Substitutions in a minibinder against a bacterial hemerythrin-like domain-containing protein

The target is a bacterial hemerythrin-like domain-containing protein.

Target sequence: MRPGRPCAARASKRRHPHHPRHAALRQGASGQRTLQGGESMDAIALLKADHKTAEQLFRKFEKAGPNAHKLKRRLVDQMVTELAVHAVIEEQVFYPAVRSRSEELGPDVLRSLEEHHVVKWLLAELDGMSPEAERFDAKVQVLMENVRAHVLQEESDLFPALKKVFRPQELRTMGDVLEMSRKAAPTRPHPMAPDTPPGNLVVGAVSAVMDMGRDALRAARRKATTKVRSVASRGPGQVVREMAGAEASGP

Starting binder sequence: SRNKQIAFIGWLLNAIAMFLGAVAARQAAGKNATKANIKEHKKLVKKHDKIVDKYDKVDDDTPNDDVDELLREVLKLFAKLIKLFKRVRQ

Here is the predicted structure of the unmutated complex.
Amino acid sequence: MRPGRPCAARASKRRHPHHPRHAALRQGASGQRTLQGGESMDAIALLKADHKTAEQLFRKFEKAGPNAHKLKRRLVDQMVTELAVHAVIEEQVFYPAVRSRSEELGPDVLRSLEEHHVVKWLLAELDGMSPEAERFDAKVQVLMENVRAHVLQEESDLFPALKKVFRPQELRTMGDVLEMSRKAAPTRPHPMAPDTPPGNLVVGAVSAVMDMGRDALRAARRKATTKVRSVASRGPGQVVREMAGAEASGP
Amino acid sequence: SRNKQIAFIGWLLNAIAMFLGAVAARQAAGKNATKANIKEHKKLVKKHDKIVDKYDKVDDDTPNDDVDELLREVLKLFAKLIKLFKRVRQ
Repeated sequence: MRPGRPCAARASKRRHPHHPRHAALRQGASGQRTLQGGESMDAIALLKADHKTAEQLFRKFEKAGPNAHKLKRRLVDQMVTELAVHAVIEEQVFYPAVRSRSEELGPDVLRSLEEHHVVKWLLAELDGMSPEAERFDAKVQVLMENVRAHVLQEESDLFPALKKVFRPQELRTMGDVLEMSRKAAPTRPHPMAPDTPPGNLVVGAVSAVMDMGRDALRAARRKATTKVRSVASRGPGQVVREMAGAEASGP
Repeated sequence: SRNKQIAFIGWLLNAIAMFLGAVAARQAAGKNATKANIKEHKKLVKKHDKIVDKYDKVDDDTPNDDVDELLREVLKLFAKLIKLFKRVRQ
């Protein structure tokens, strides 16, 4: 029995390397891209994959001929969808976690949020814009320049700093939350719409609560738990009153 | 490191609360609102409440082993929530 090998004798799932000390840390950071079924990508790997998807769309647009209007419209529709979902999960899940963990990274997050504002404005104007419009190609070029600069800043500066402030398990858990947020995020309004989330953008409320810290957590979960009980478990005259007043004396 | 772990637990408890709310909303809309799914949802809400009560009592005197155990409880709850959330999605 080899103690340093988590799946040493059993590594059957991955056929893999065994070395525990360095490999475990690096595995958490790098080997996750291909996972689908039961293992999570960490938050950095997941967001980098989104960036690569956007870049692939940009390159396809740049190769399209000047008169390839139908192709250009389809590519821009894909850009709008991919970038909208990516921005929402960063704004509602990722950036709040970074701000909660590190005051030193706060200014970097604020800059990223302003870059998102610019990108969302451009996406809003491109959504539904005719690919034959005089400024369509120019507007896509400006979009691509802004996204590429934003991605470079994140991947060169922000993401490496995160590896110093989050443990690998925390990054994997954040990846799971991001992935759930993506699946709850819309087949619906584009990110350029006002924040009019139907209930399926629950993550937006979570971010607001997380910015307020521990006391906000108590207030938010008290309300969310009460709402869930009254919707899911409310029967006439149930004993759902057991939580009344108990939280007045928290630390 | 300890304070960072406590902050992370709080962040994750907030995320869990919001996804528990999303499950309730989808079940009220009739989407995969089986008796089994509703029962599991109620169990997870109760577990969330208990973990939040423990979290609210964390202070400077709380042993590190107790904070580590709280993290394990939250991660276990989150794993169960992921499974339930997948079942009640369309």

All structures and binding effects described here are computed, and none has been measured.

1. Y55F leaves predicted affinity about where it is in the starting binder, which remains the template. Tyr55, on the binder's second helix, rests against target Arg214. Phenylalanine keeps the ring without the hydroxyl, and the binder settles into a different pose in which this residue has no lasting partner. The contact with Arg214 therefore seems to be worth little.

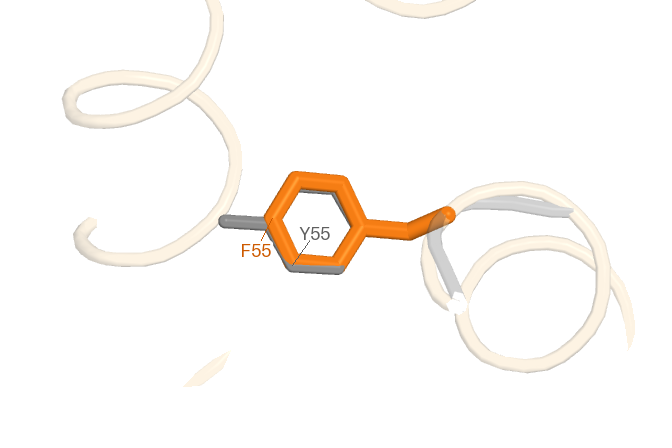
Y55F, with the old side chain in gray and the new one in orange; target residues, blue in the close-ups, are too distant to appear here. In every panel, a dashed line is a polar contact in that particular model; the text follows the consensus of the predictions, so the two can differ.

2. R26Q is predicted to impair binding severely. Arg26, on the binder's first helix, has no consistent contact with the target, yet with neutral glutamine there the binder can no longer be placed reliably. The positive charge might matter indirectly, but the contacts do not explain the loss. The template keeps arginine.

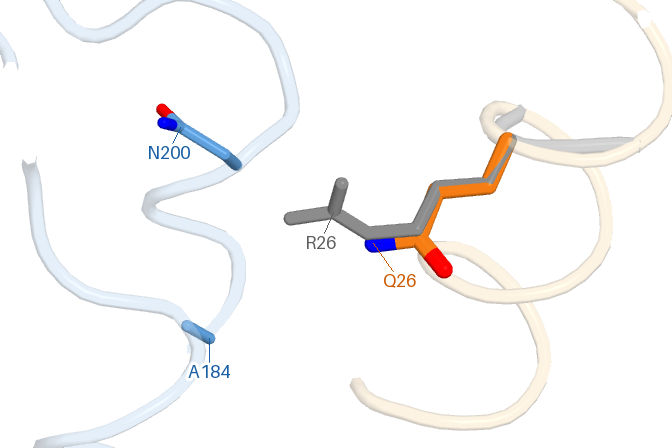
R26Q overlaid on the template's pose, with target Ala184 and Asn200.

3. With N14R/M18V, predicted affinity falls sharply. In the template's first helix, Asn14 lies against target Val209 and Met210, and Met18 meets target Val206. The candidate has no trustworthy pose to compare and is dropped. A long, charged arginine may suit this nonpolar patch poorly, and valine has less reach and lower helix propensity than methionine, but neither substitution can be blamed individually.

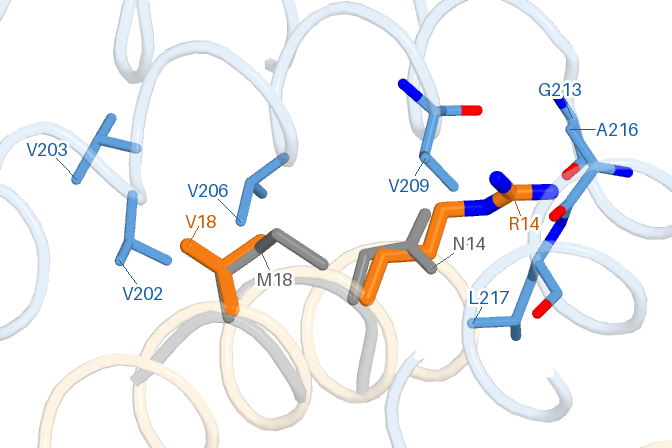
N14R/M18V overlaid on the template's pose, with target residues including Val206 and Val209.

4. R89F is predicted to improve binding greatly, and this candidate becomes the template. Arg89, near the end of the binder's third helix, touches target Lys183 and hydrogen bonds to its backbone. Phe89 gives up that bond but stays against Lys183 as the pose adjusts. A plausible reading is that the ring covers the hydrocarbon part of the lysine without bringing a second positive charge close to it.

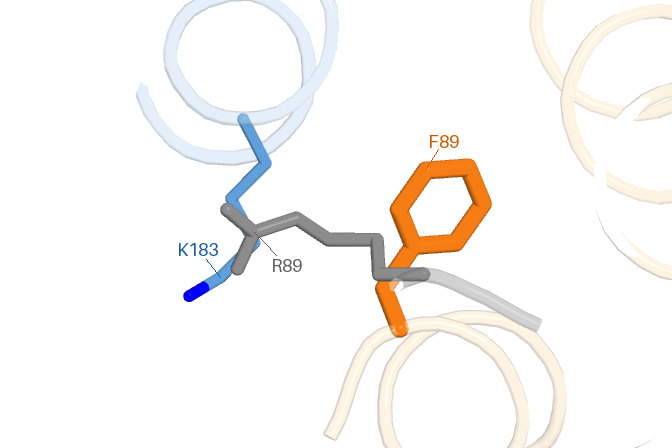
R89F beside target Lys183.

5. Predicted affinity rises with K4D, which is carried forward. Lys4, at the start of the binder's first helix, sits against target Arg101, putting like charges together. In a somewhat shifted pose, Asp4 keeps the contact and adds a salt bridge and a backbone hydrogen bond to that arginine. Turning repulsion into attraction is the likely benefit.

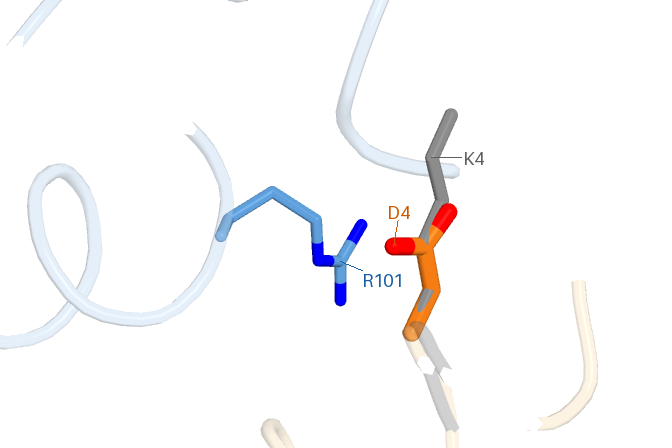
K4D beside target Arg101.

6. F19A causes a large fall in predicted affinity and is not kept. Phe19, on the binder's first helix, covers target Val177, Met180 and Ser181. Alanine only grazes Met180, and the binder adopts another pose. A lone methyl group is probably too small to fill the space over this largely hydrophobic stretch of target helix.

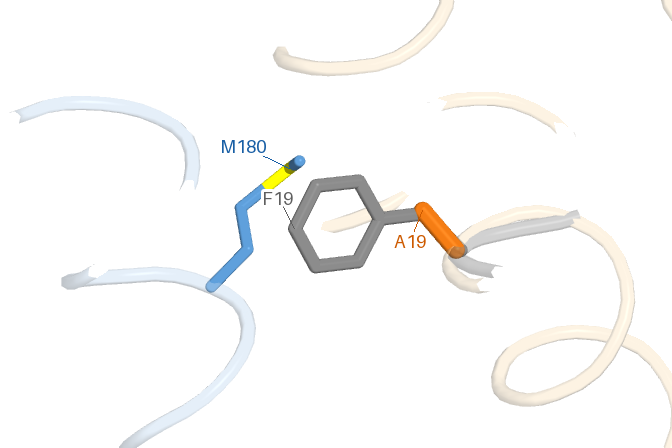
F19A beside target Met180.

7. Y55L makes no appreciable difference to predicted binding, so the template stands. By now the binder's Tyr55 has no regular partner, whereas Leu55 reaches target Ala220. As the pose shifts, binder Val52 meets target Ala216, and binder Asp56 and Val58 form backbone hydrogen bonds to target Lys223, while Asp4 loses its backbone bond to target Arg101. The gains may offset the loss, or all may be minor.

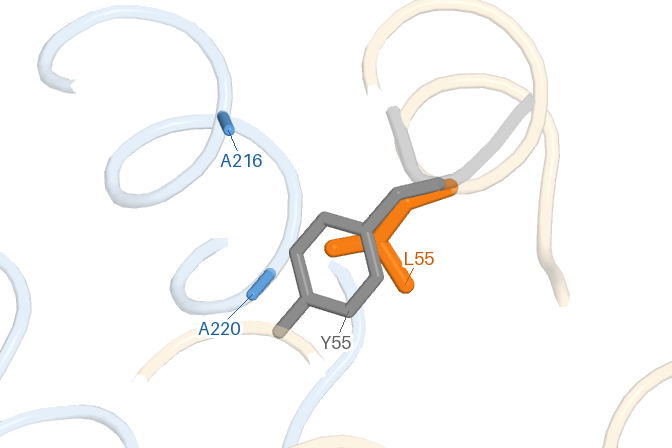
Y55L with target Ala216 and Ala220.

8. D4E/I6N is predicted to impair binding, and the candidate is set aside. In a different pose, the binder's Glu4 still touches target Arg101 and keeps the backbone hydrogen bond, but the salt bridge is gone. Nearby on the first helix, neither Ile6 nor Asn6 engages the target consistently. Glutamate's extra methylene may misplace the charge, or asparagine may destabilize the helix; this pair cannot separate the two possibilities.

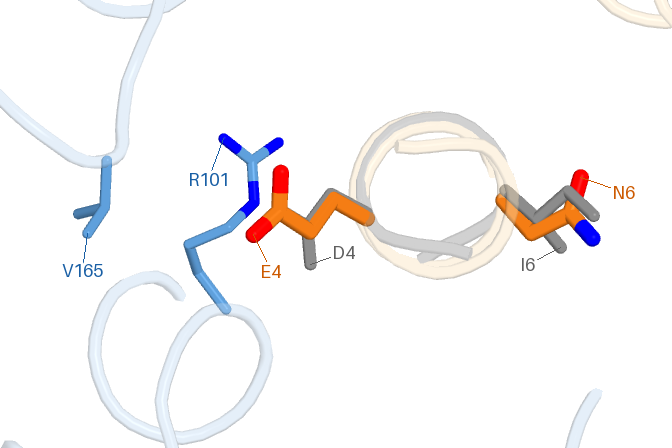
D4E/I6N with target Arg101 and Val165.

9. I82K raises predicted affinity and joins the template. Ile82, on the binder's third helix, lies against target Asp176 and Met180 but offers the aspartate no polar partner. Lys82 keeps both contacts and forms a salt bridge with Asp176. Its hydrocarbon stem and charged tip seem well matched to this mixed surface, although the pose also changes, so the gain may not be purely local.

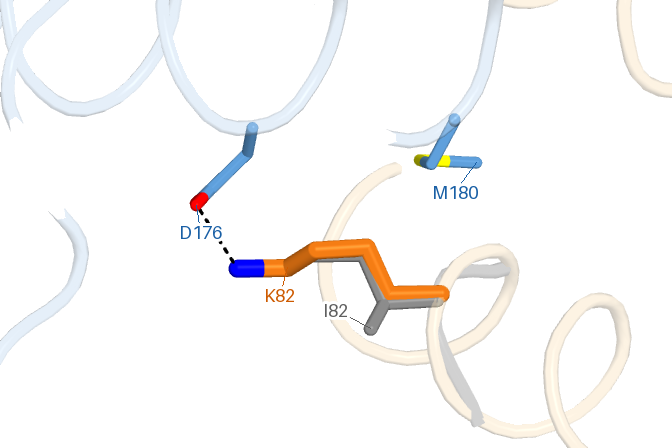
I82K with target Asp176 and Met180.

10. F19L/F85H is predicted to improve binding, and both substitutions are carried forward. On the binder's first helix, Leu19 retains only target Met180 from the patch that Phe19 covers, losing Val177 and Ser181. On the third, His85 meets target Met180 and Lys183, just as Phe85 does. The binder takes a different pose. Leucine may preserve enough hydrophobic bulk where alanine does not, and a more polar ring may suit the neighborhood of the lysine, but neither substitution is tested alone.

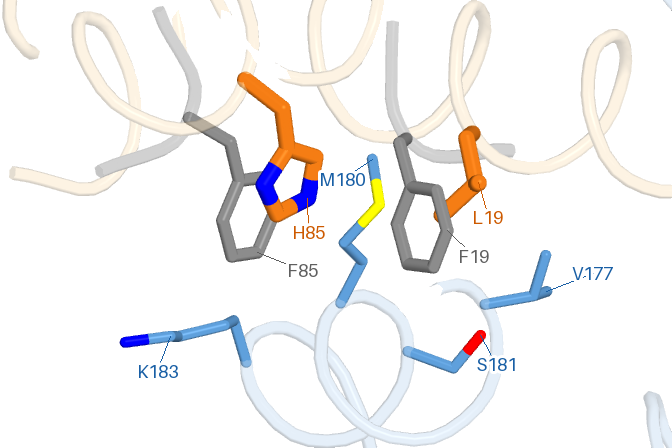
F19L/F85H with target Val177, Met180, Ser181 and Lys183.

11. Predicted affinity holds steady with F8Y, and the template retains Phe8. Either ring at this site on the binder's first helix lies against target Glu170 and Thr173. Tyrosine adds a hydrogen bond to Thr173, while the pose moves and binder Asp4 loses its backbone bond to target Arg101. The new bond may do little more than repay the cost of taking polar groups out of water.

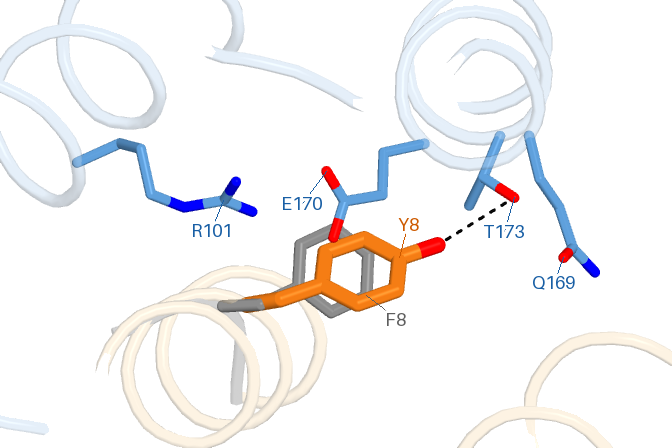
F8Y with target Arg101, Gln169, Glu170 and Thr173.

12. A28L is essentially neutral for predicted binding and is not adopted. Ala28, on the binder's first helix, only brushes target Gly213 and Ala216. With a shift in pose, the larger leucine settles against target Ala216, Leu217 and Ala220. As with Y55L, extra contact with this part of the target brings no evident reward.

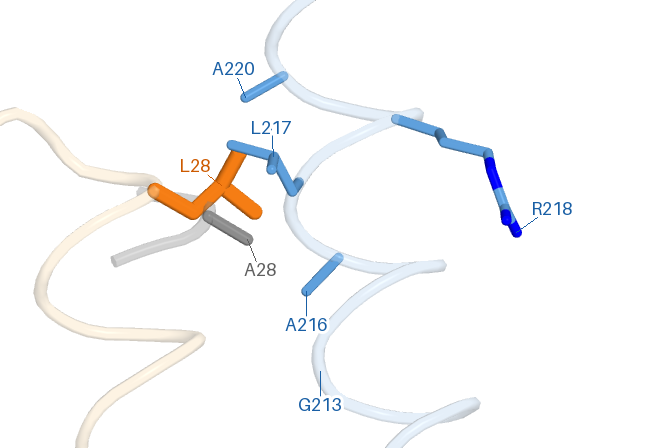
A28L with target residues including Ala216, Leu217 and Ala220.

13. With A24K, predicted affinity stays about level, and the template is unchanged. Neither alanine nor lysine at this position on the binder's first helix makes a persistent contact with the target. The pose moves somewhat, but the added charge apparently finds no partner.

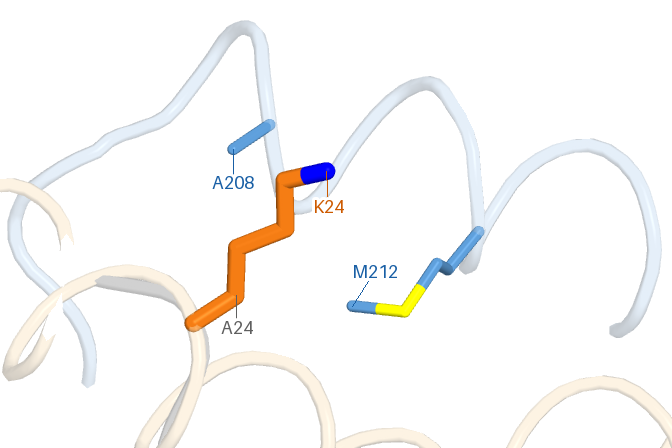
A24K with target Ala208 and Met212.

14. Q5E is predicted neither to improve nor to impair binding noticeably, so the binder keeps Gln5. Although this first-helix position adjoins Asp4, neither glutamine nor, in a shifted pose, glutamate holds a contact with the target. This suggests that the benefit of an acid at position 4 depends on its placement against target Arg101.

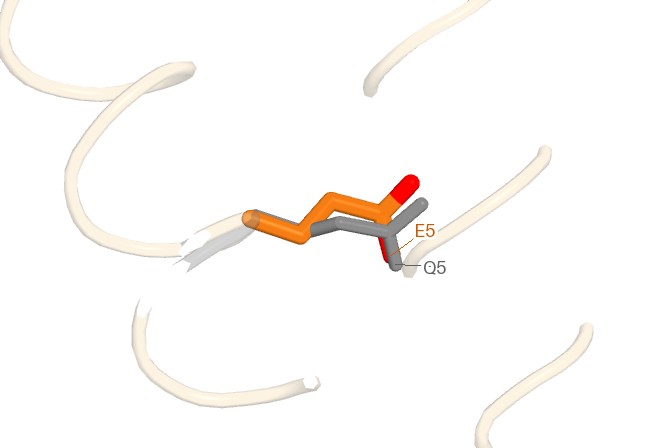
Q5E, with no target residue near enough to be shown.

The best design overall carries K4D/F19L/I82K/F85H/R89F. Its interface is modelled with confidence, and its predicted affinity is far above that of the starting binder.

Final binder sequence: SRNDQIAFIGWLLNAIAMLLGAVAARQAAGKNATKANIKEHKKLVKKHDKIVDKYDKVDDDTPNDDVDELLREVLKLFAKLKKLHKRVFQ

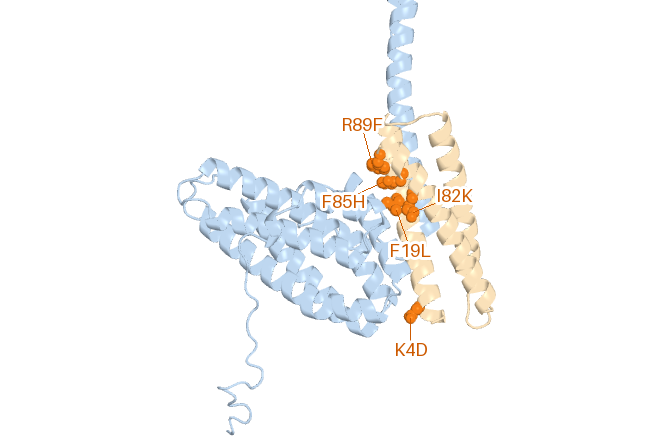
The whole final complex, with the target in pale blue, the binder in pale orange and the side chains that differ from the start as orange spheres.

For this target, the predictions favor a hydrophobic face on the binder's first and third helices, bordered by complementary charges. In the final model, binder Trp11 lies against target Val93, Pro96, Ala97, Met174 and Val177 and hydrogen bonds to the Val93 backbone. Binder Phe8, Leu12, Ala15 and Phe78 line the target helix from Glu170 to Met180, while binder Asn14, Val45 and Val52 touch target Val202, Met210 and Val203, respectively. The case for these residues rests mainly on their contacts, since only position 8 is varied alone, and it accepts phenylalanine or tyrosine.

The clearest predicted preferences are aspartate at binder position 4 for target Arg101, lysine at 82 for target Asp176, and an aromatic ring at 89 against target Lys183. Position 19 appears to need a sizeable hydrophobic side chain over target Met180, with leucine favored when paired with histidine at 85. The predictions argue against trimming position 19 to alanine, and against R26Q and the pairs N14R/M18V and D4E/I6N. They show little to gain from added charges at binder positions 5 and 24, or from more contact around target Ala216 and Ala220.